# A nanobody against porcine PSP-I

The target was PSP-I, a major glycoprotein of pig (Sus scrofa) seminal plasma, and the binder was a 123-residue nanobody.

Target sequence: LDYHACGGRLTDDYGTIFTYKGPKTECVWTLQVDPKYKLLVSIPTLNLTCGKEYVEILEGAPGSKSLGKFCEGLSILNRGSSGMTVKYKRDSGHPASPYEIIFLRDSQG

Starting nanobody: QLQLVESGGGLVQAGGSLRLSCTASGFTFIMGWFRQGPGKEREFVASILYNGDGINYADSVKGRFTISRDNAKNTLYLQMNSLKSEDTAVYYCAASRGPPRGGRRLSGGDAYWGKGTRVTVSS

Backbone model:
Amino acid sequence: LDYHACGGRLTDDYGTIFTYKGPKTECVWTLQVDPKYKLLVSIPTLNLTCGKEYVEILEGAPGSKSLGKFCEGLSILNRGSSGMTVKYKRDSGHPASPYEIIFLRDSQG
Amino acid sequence: QLQLVESGGGLVQAGGSLRLSCTASGFTFIMGWFRQGPGKEREFVASILYNGDGINYADSVKGRFTISRDNAKNTLYLQMNSLKSEDTAVYYCAASRGPPRGGRRLSGGDAYWGKGTRVTVSS
Repeated sequence: LDYHACGGRLTDDYGTIFTYKGPKTECVWTLQVDPKYKLLVSIPTLNLTCGKEYVEILEGAPGSKSLGKFCEGLSILNRGSSGMTVKYKRDSGHPASPYEIIFLRDSQG
Repeated sequence: QLQLVESGGGLVQAGGSLRLSCTASGFTFIMGWFRQGPGKEREFVASILYNGDGINYADSVKGRFTISRDNAKNTLYLQMNSLKSEDTAVYYCAASRGPPRGGRRLSGGDAYWGKGTRVTVSS
């Protein structure tokens, strides 16, 4: 499934979060799968403007341990709990750079 | 860059079996097999998601071919049984680092491809 909105609760077993092109500068997606599984978040290529934009991945629900803030990189892969959080933030007035953030239930462990 | 290396092709008599392998150099959301027979366009054979779900087969191979993957080895397999002369083709491993748009099947533009391994089925 493809997600284009700024934030929301995502309960599919996999999907892709695409660039939000609207006026909001901060988006929060909460990912939830069956509690007996864990989630993977993958960003194969990330080319944001460092210092102006970032993606943050949390191990669990909002407020949980941060696994990192990323503005650029290749093959970013994070494994978390059954309820991970993804955040995107940009500075006011800075246009959103393209991004694709993939999540997937890990049924093998 | 993601690299894919196939192996296991060869010459086999009709009714025989072969097992193809493909090793990936990194994470793959989905992997699959395509094939190109003589004078034909490349066609989908089978695909499988990273988590082992979402298995799909082309109608022409259902019941005869089995796709699987071993994520500890980053390796995709295709077990081919009851081979027919029409299965003669170069078989390509394909992978994507994210879900294909509009479904779970691999599509061309954003996929990574191996060099292919030749399967010849003699009568």

The site lay mostly on the target's β-strands, where Y14, L40, L77, I102 and L104 offered nonpolar surface alongside the charged E100 and R105. Target loops contributed D13, P44, S75, D106 and S107. Numbering is sequential along each chain and follows no antibody scheme. All structures here were modelled, so every effect on binding should be read as a prediction, not a measurement.

## Binder positions 99, 51 and 97

P99→M made the nanobody bind worse in the prediction, and the starting design remained the running best. Neither could be placed reliably on the target, so contacts could not explain the difference.

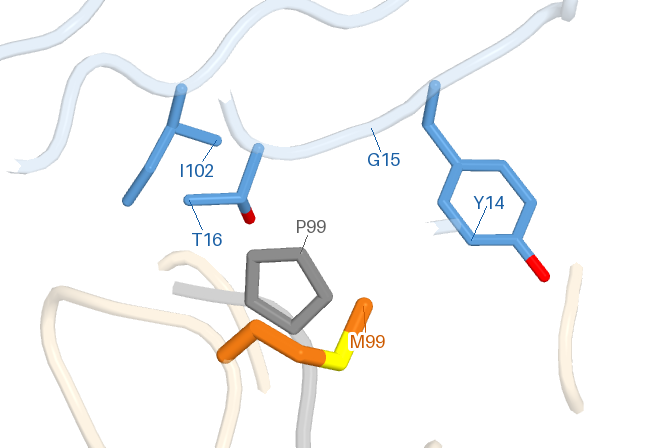
P99→M near target Y14, T16 and I102, with the old side chain in gray, the new one in orange and target residues in blue. Throughout, dashed lines are the polar contacts of just the one model drawn; the text counts only contacts that most of the models share.

When N51→Y was tried, modelled binding held about steady. This mutant also lacked a dependable binding mode, and the change was not kept.

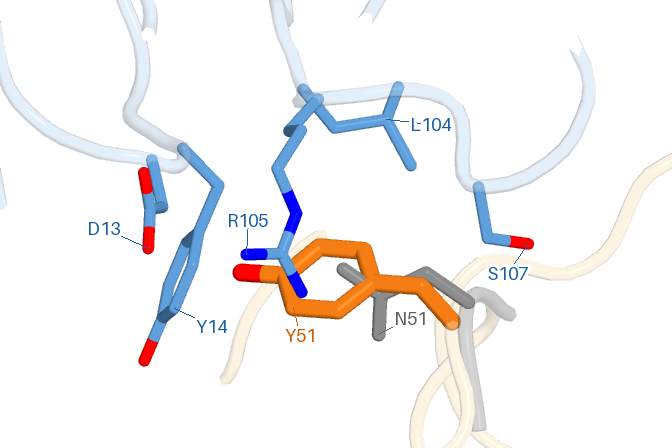
N51→Y beside target D13, Y14, L104 and R105.

The R97→E mutant was predicted to be a slightly stronger binder and became the running best. It could now be placed on the target, with E97 against target P44. The charge reversal may have helped, but there were no trustworthy earlier contacts to compare.

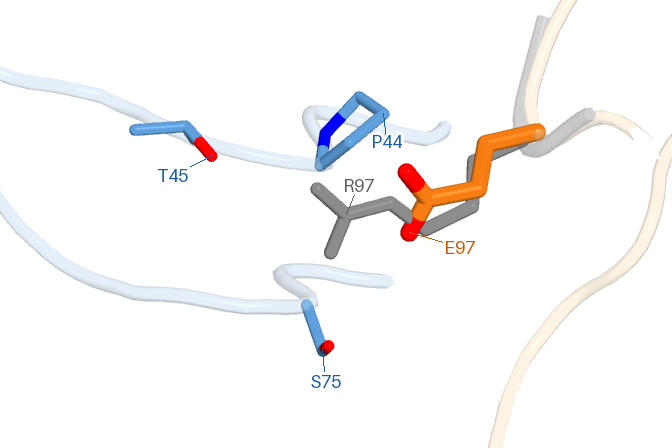
R97→E with target P44, T45 and S75.

## The flanks at target R105 and P44

Checked in silico, N51→L + G54→N + G98→R looked like a large upgrade. N51 had rested against target L104 and S107, whereas L51 reached D13, Y14, L104 and R105. G98 had only grazed target I102, while R98 lay across P44 and I102 and formed a salt bridge with E100. Arginine suits such a spot, having a long aliphatic stem and a charged tip. Position 54 made no lasting contact before or after.

Elsewhere, binder Y50 met target D106, and binder N71 and E97 gained hydrogen bonds to target S107 and S75, respectively. Binder R101 let go of target F18 and E100. No single change could claim the gain, and all three were carried forward.

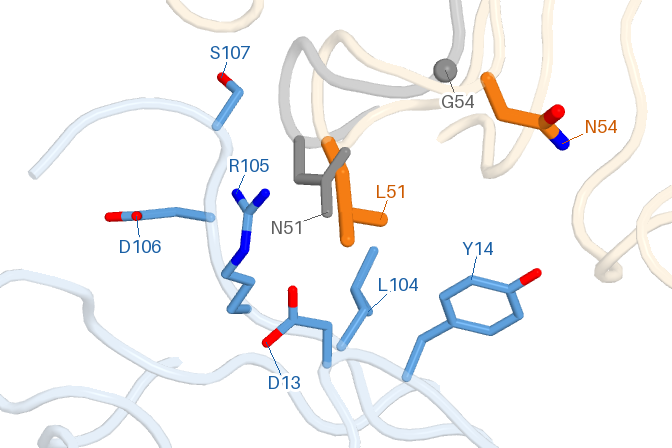
N51→L + G54→N with target D13, Y14 and L104 through S107.

With L51→Y + R98→Y installed, the nanobody was expected to be an inferior binder. Y51 hydrogen-bonded to the backbone of target D13 and R105 but gave up leucine's contacts with Y14 and L104. Y98 still covered target P44 and I102, without the salt bridge. Binder F29 and Y50 also came away from target I102 and L40, so lost nonpolar contact may have outweighed the new hydrogen bonds.

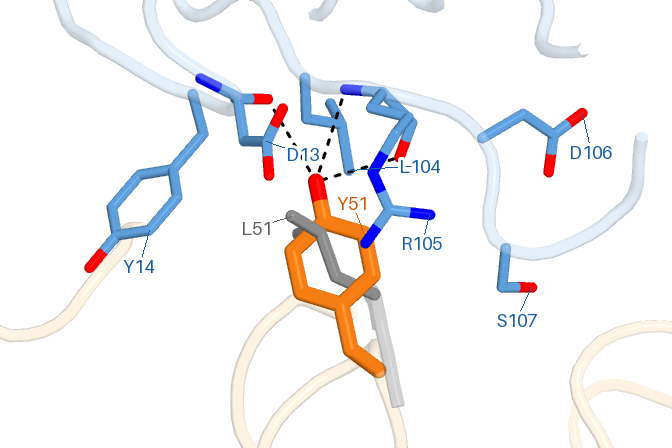
L51→Y among target D13, Y14, R105 and S107.

L51→F alone made predicted binding worse. The ring kept target Y14, L104 and R105 but traded D13 for S107. Its bulk may have fitted this flank less well than leucine did.

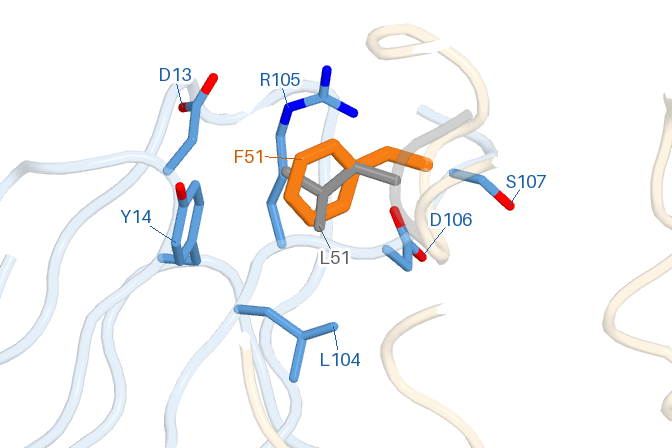
L51→F among target D13, Y14, L104 and S107.

When R98→W was tried, computed binding stayed about level, and R98 was retained. Tryptophan lay against target P44, T45 and E100, giving up I102 and the salt bridge, while binder R101 picked up target D2 and T16. The bridge to E100 therefore seemed replaceable, perhaps because a broad ring and those extra contacts compensated.

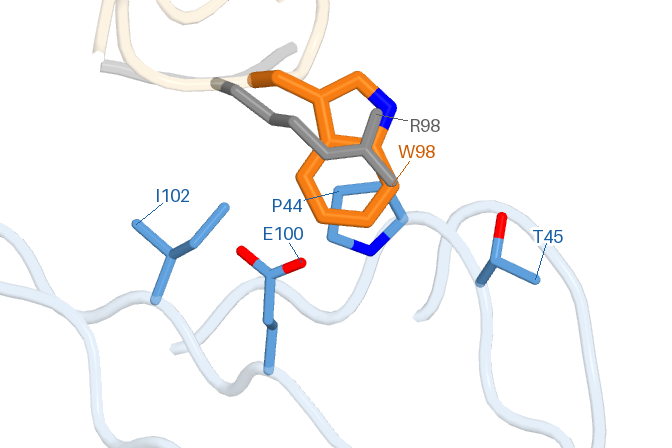
R98→W with target P44, T45, E100 and I102.

## The strand face and its edges

The F27→W + E97→F mutant was predicted to be far weaker than the running best. W27 kept target S42, L77 and L104 and added L40, while binder Y50 lost L40 and D106, as though the larger ring had displaced it. F97 stayed against target P44 but could not make glutamate's hydrogen bond to S75. Either change could have been responsible.

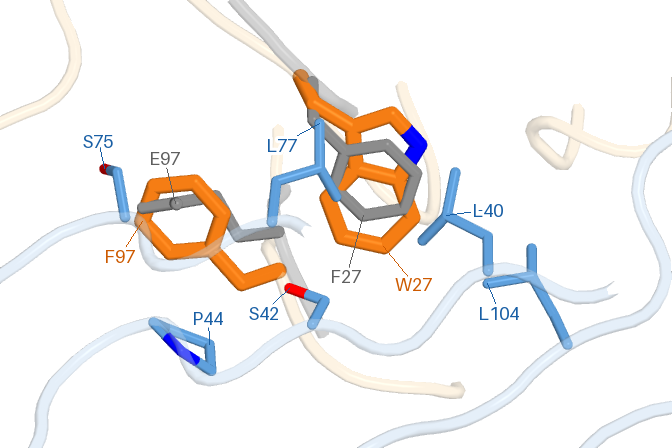
F27→W + E97→F with target L40, P44, S75 and L77.

In silico, P99→Q looked like a large downgrade. Proline had touched both Y14 and I102 of the target. Glutamine kept Y14 and hydrogen-bonded to T16 but left I102, and binder L51 lost target Y14 and L104. Proline's compact ring restricts the backbone, so it probably shaped the loop as well as supplying nonpolar contact.

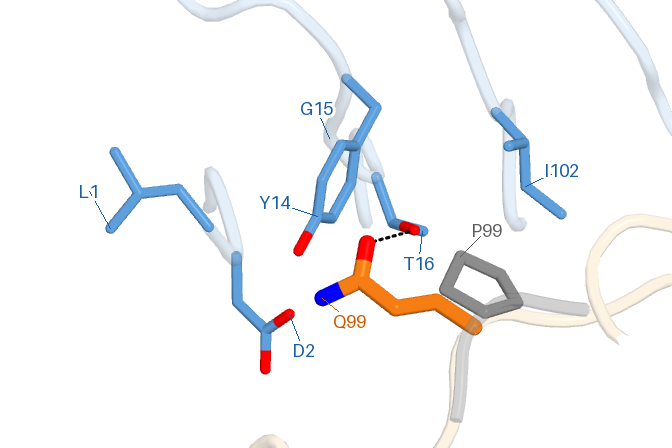
P99→Q near target Y14, T16 and I102.

With L51→S + N54→S + R98→G in place, the model gave a far inferior binder. S51 replaced leucine's side-chain contacts with only a backbone hydrogen bond to target S107, G98 merely brushed target I102, and position 54 stayed out of contact. Binder D53 also came close to the like charge of target D13. Stripping side-chain surface from both flanks was the likely cost.

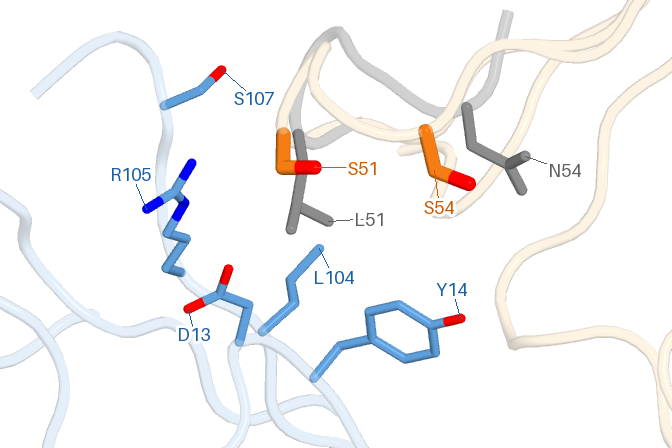
L51→S + N54→S with target D13, Y14, R105 and S107.

L51→N + E97→R + R98→G made the nanobody bind far worse in the prediction. N51 found hydrogen bonds at target R105 and S107 but left D13 and Y14. R97 bonded to target T45 instead of S75, and G98 lost target P44 and E100, although binder R101 took over that salt bridge. This mutant was simply the starting sequence with N54, so that residue alone could not account for the earlier gain.

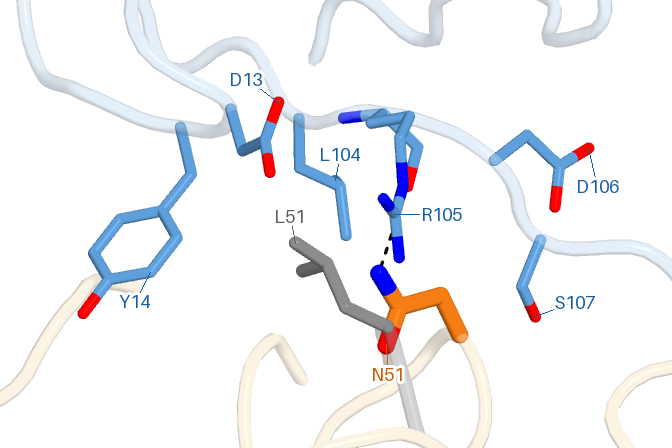
L51→N with target D13, Y14, R105 and S107.

When F27→Y + L51→S + R98→V was tried, modelled binding dropped steeply. Y27 kept target S42 and L77 but lost L104, and V98 reached only target I102. S51 again made just a backbone hydrogen bond, and binder D53 again approached target D13. All three positions lost contact, so the blame could not be assigned to one.

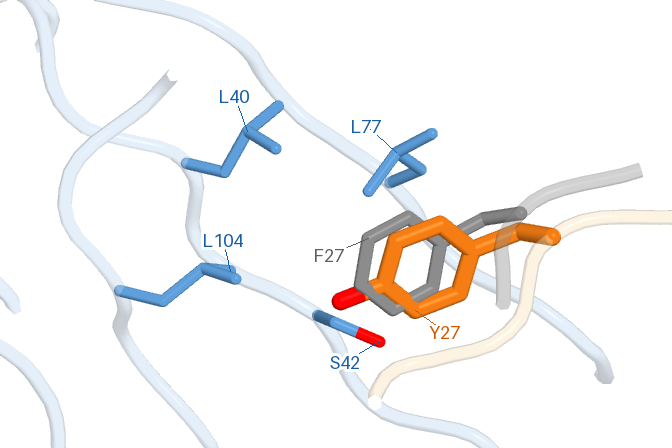
F27→Y with target L40, S42, L77 and L104.

The P99→M mutant, this time made in the current running best, was predicted to be a far weaker binder. Like glutamine, methionine kept target Y14 and lost I102. Binder F27, F29 and L51 also lost target L77, L104 and Y14, respectively. Hydrophobicity alone was apparently not enough here, and the scattered losses fitted a structural role for proline.

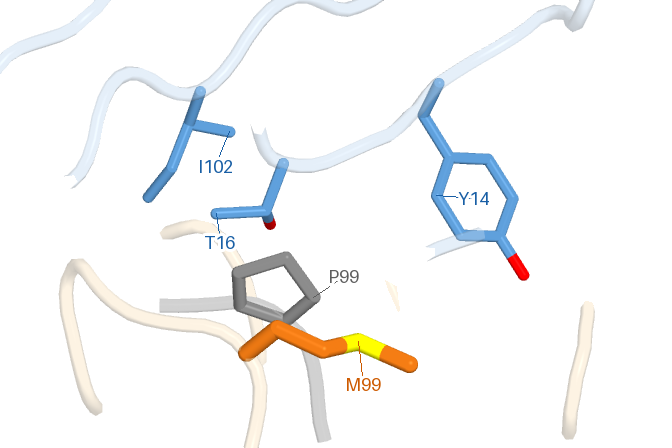
P99→M beside target Y14, T16 and I102.

## The rim from target D13 to D106

Checked in silico, L49→F + L51→Q looked like a slight upgrade, and both changes entered the running best. F49 lay against target Y14, as leucine had. Q51 gave up target Y14 and L104, stayed against R105 and hydrogen-bonded to the backbone of D13. Binder R104 also gained a hydrogen bond to target Y14.

Position 51 could thus be polar, at least alongside F49. Tyrosine had reached the same backbone in a mutant that fared worse, so glutamine's slimmer shape may have mattered, although the gain could equally have come from F49.

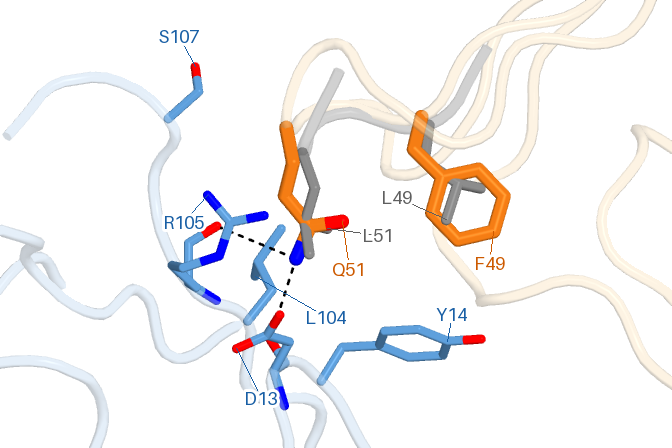
L49→F + L51→Q with target D13, Y14, L104 and R105.

With Y50→M + R101→K installed, the nanobody was expected to be a far inferior binder. M50 kept target L40 and L104 but lost D106. R101 had only skimmed target D2 and F18, and K101 made no lasting contact. Binder Q51, E97 and R98 also lost their holds on target R105, S75 and P44, respectively. Since R101 was peripheral, losing the tyrosine seemed the likelier cause, though it was not isolated.

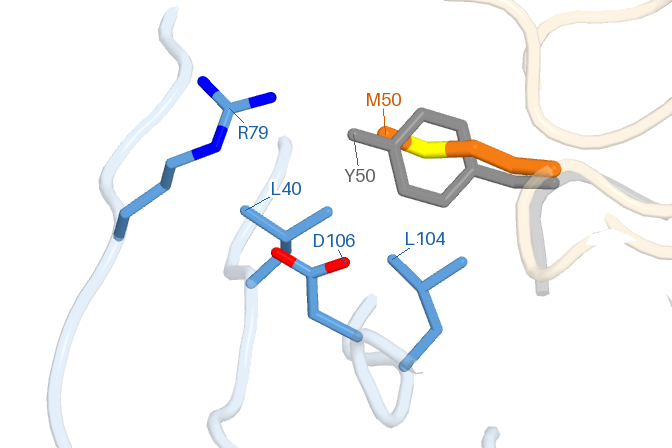
Y50→M with target L40, R79, L104 and D106.

Y50→L + Q51→D + R104→Y made computed binding far worse. L50 likewise missed target D106. D51 formed a salt bridge with target R105 but lost the bond to the D13 backbone, and binder Y104 only grazed target Y14, where arginine had made a hydrogen bond. The new charge pair did not rescue the mutant, and the result again hinted that an aliphatic side chain could not stand in for Y50.

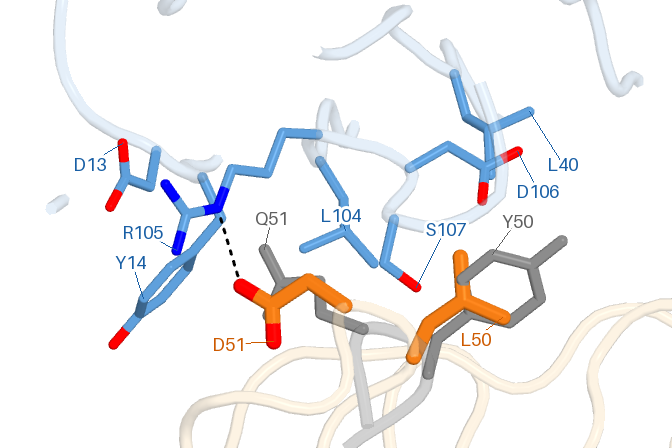
Y50→L + Q51→D with target D13, L40, R105 and D106.

## Around target Y14

When D53→S + P99→I was tried, binding fell in the model. S53 lost aspartate's salt bridge to target R105. I99 kept target Y14 and I102 and added G15, but binder F29 came off I102 and binder R104 lost its bond to Y14. Both the missing charge and crowding by the branched isoleucine were plausible causes.

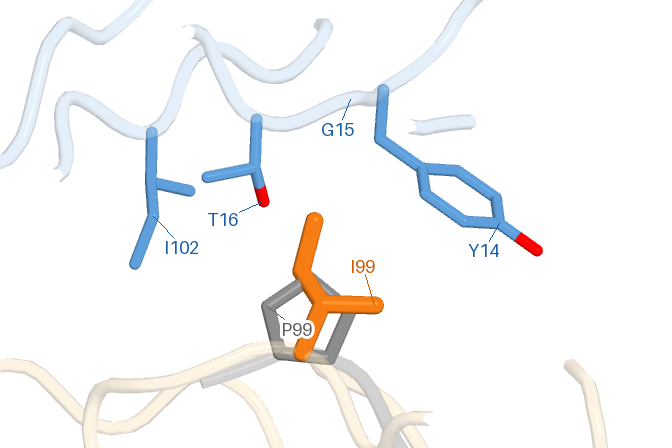
P99→I with target Y14, G15 and I102.

The R104→Q mutant was about the same as the running best in predicted binding, and was not kept. The hydrogen bond to target Y14 disappeared, while binder Y50 gained one to target D106. Arginine's bond was probably either worth little or readily offset.

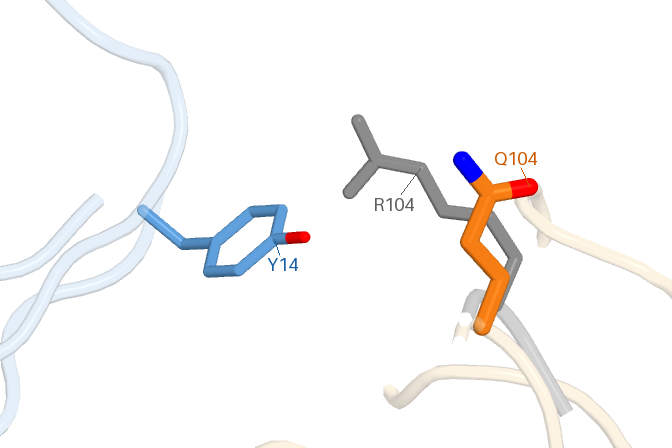
R104→Q beside target Y14.

In silico, P99→I + R104→E looked like a downgrade. I99 again added target G15 while binder F29 lost target I102. E104 made no lasting contact, and the bridge from binder D53 to target R105 broke. Because glutamine had been tolerated at 104, suspicion fell on isoleucine, though an effect of the new negative charge could not be excluded.

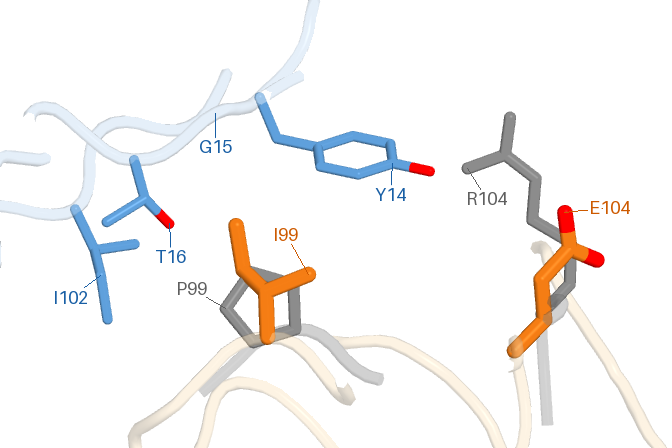
P99→I + R104→E with target Y14, G15, T16 and I102.

## The whole interface

The best design overall carried L49→F + N51→Q + G54→N + R97→E + G98→R relative to the start. It was predicted to bind far better than the starting nanobody, with a confidently modelled interface.

Final nanobody: QLQLVESGGGLVQAGGSLRLSCTASGFTFIMGWFRQGPGKEREFVASIFYQGDNINYADSVKGRFTISRDNAKNTLYLQMNSLKSEDTAVYYCAASERPPRGGRRLSGGDAYWGKGTRVTVSS

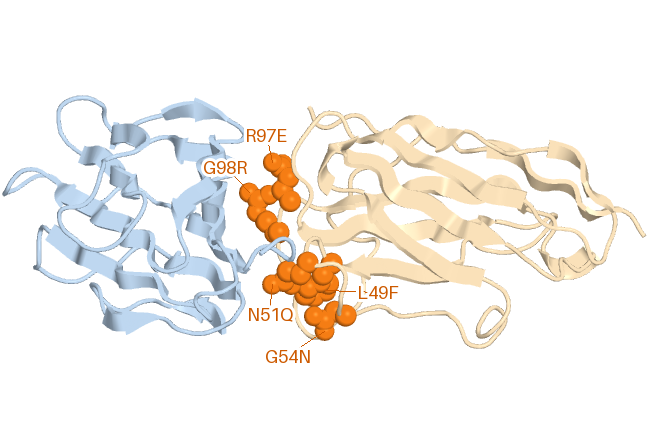
The final complex, with the target in pale blue, the binder in pale orange and side chains that differ from the start as orange spheres.

The predictions favored aromatic cover over the target's nonpolar strand face. Binder F27 lay on target S42, L77 and L104; binder F29 on Y14, I102 and L104; binder F49 on Y14; and binder Y50 on L40, L104 and D106. They also favored proline at binder position 99, against target Y14 and I102, since every mutant that replaced it fared worse.

On one flank, the models preferred glutamate at binder 97, hydrogen-bonded to target S75, and a large side chain at 98 spanning target P44 and E100, with arginine and tryptophan about equal. On the other, they preferred leucine at binder 51, or glutamine together with F49, reaching target D13 and R105, while binder D53 paired with R105. Binder positions 54 and 104 appeared to contribute little.

The predictions argued against phenylalanine at binder 51 and, on the evidence of combined changes only, against small residues at 51 and 98, aliphatic replacements for Y50 and larger aromatics at 27. A new hydrogen bond or salt bridge seldom improved predicted binding when existing contacts across the strand face were lost along the way.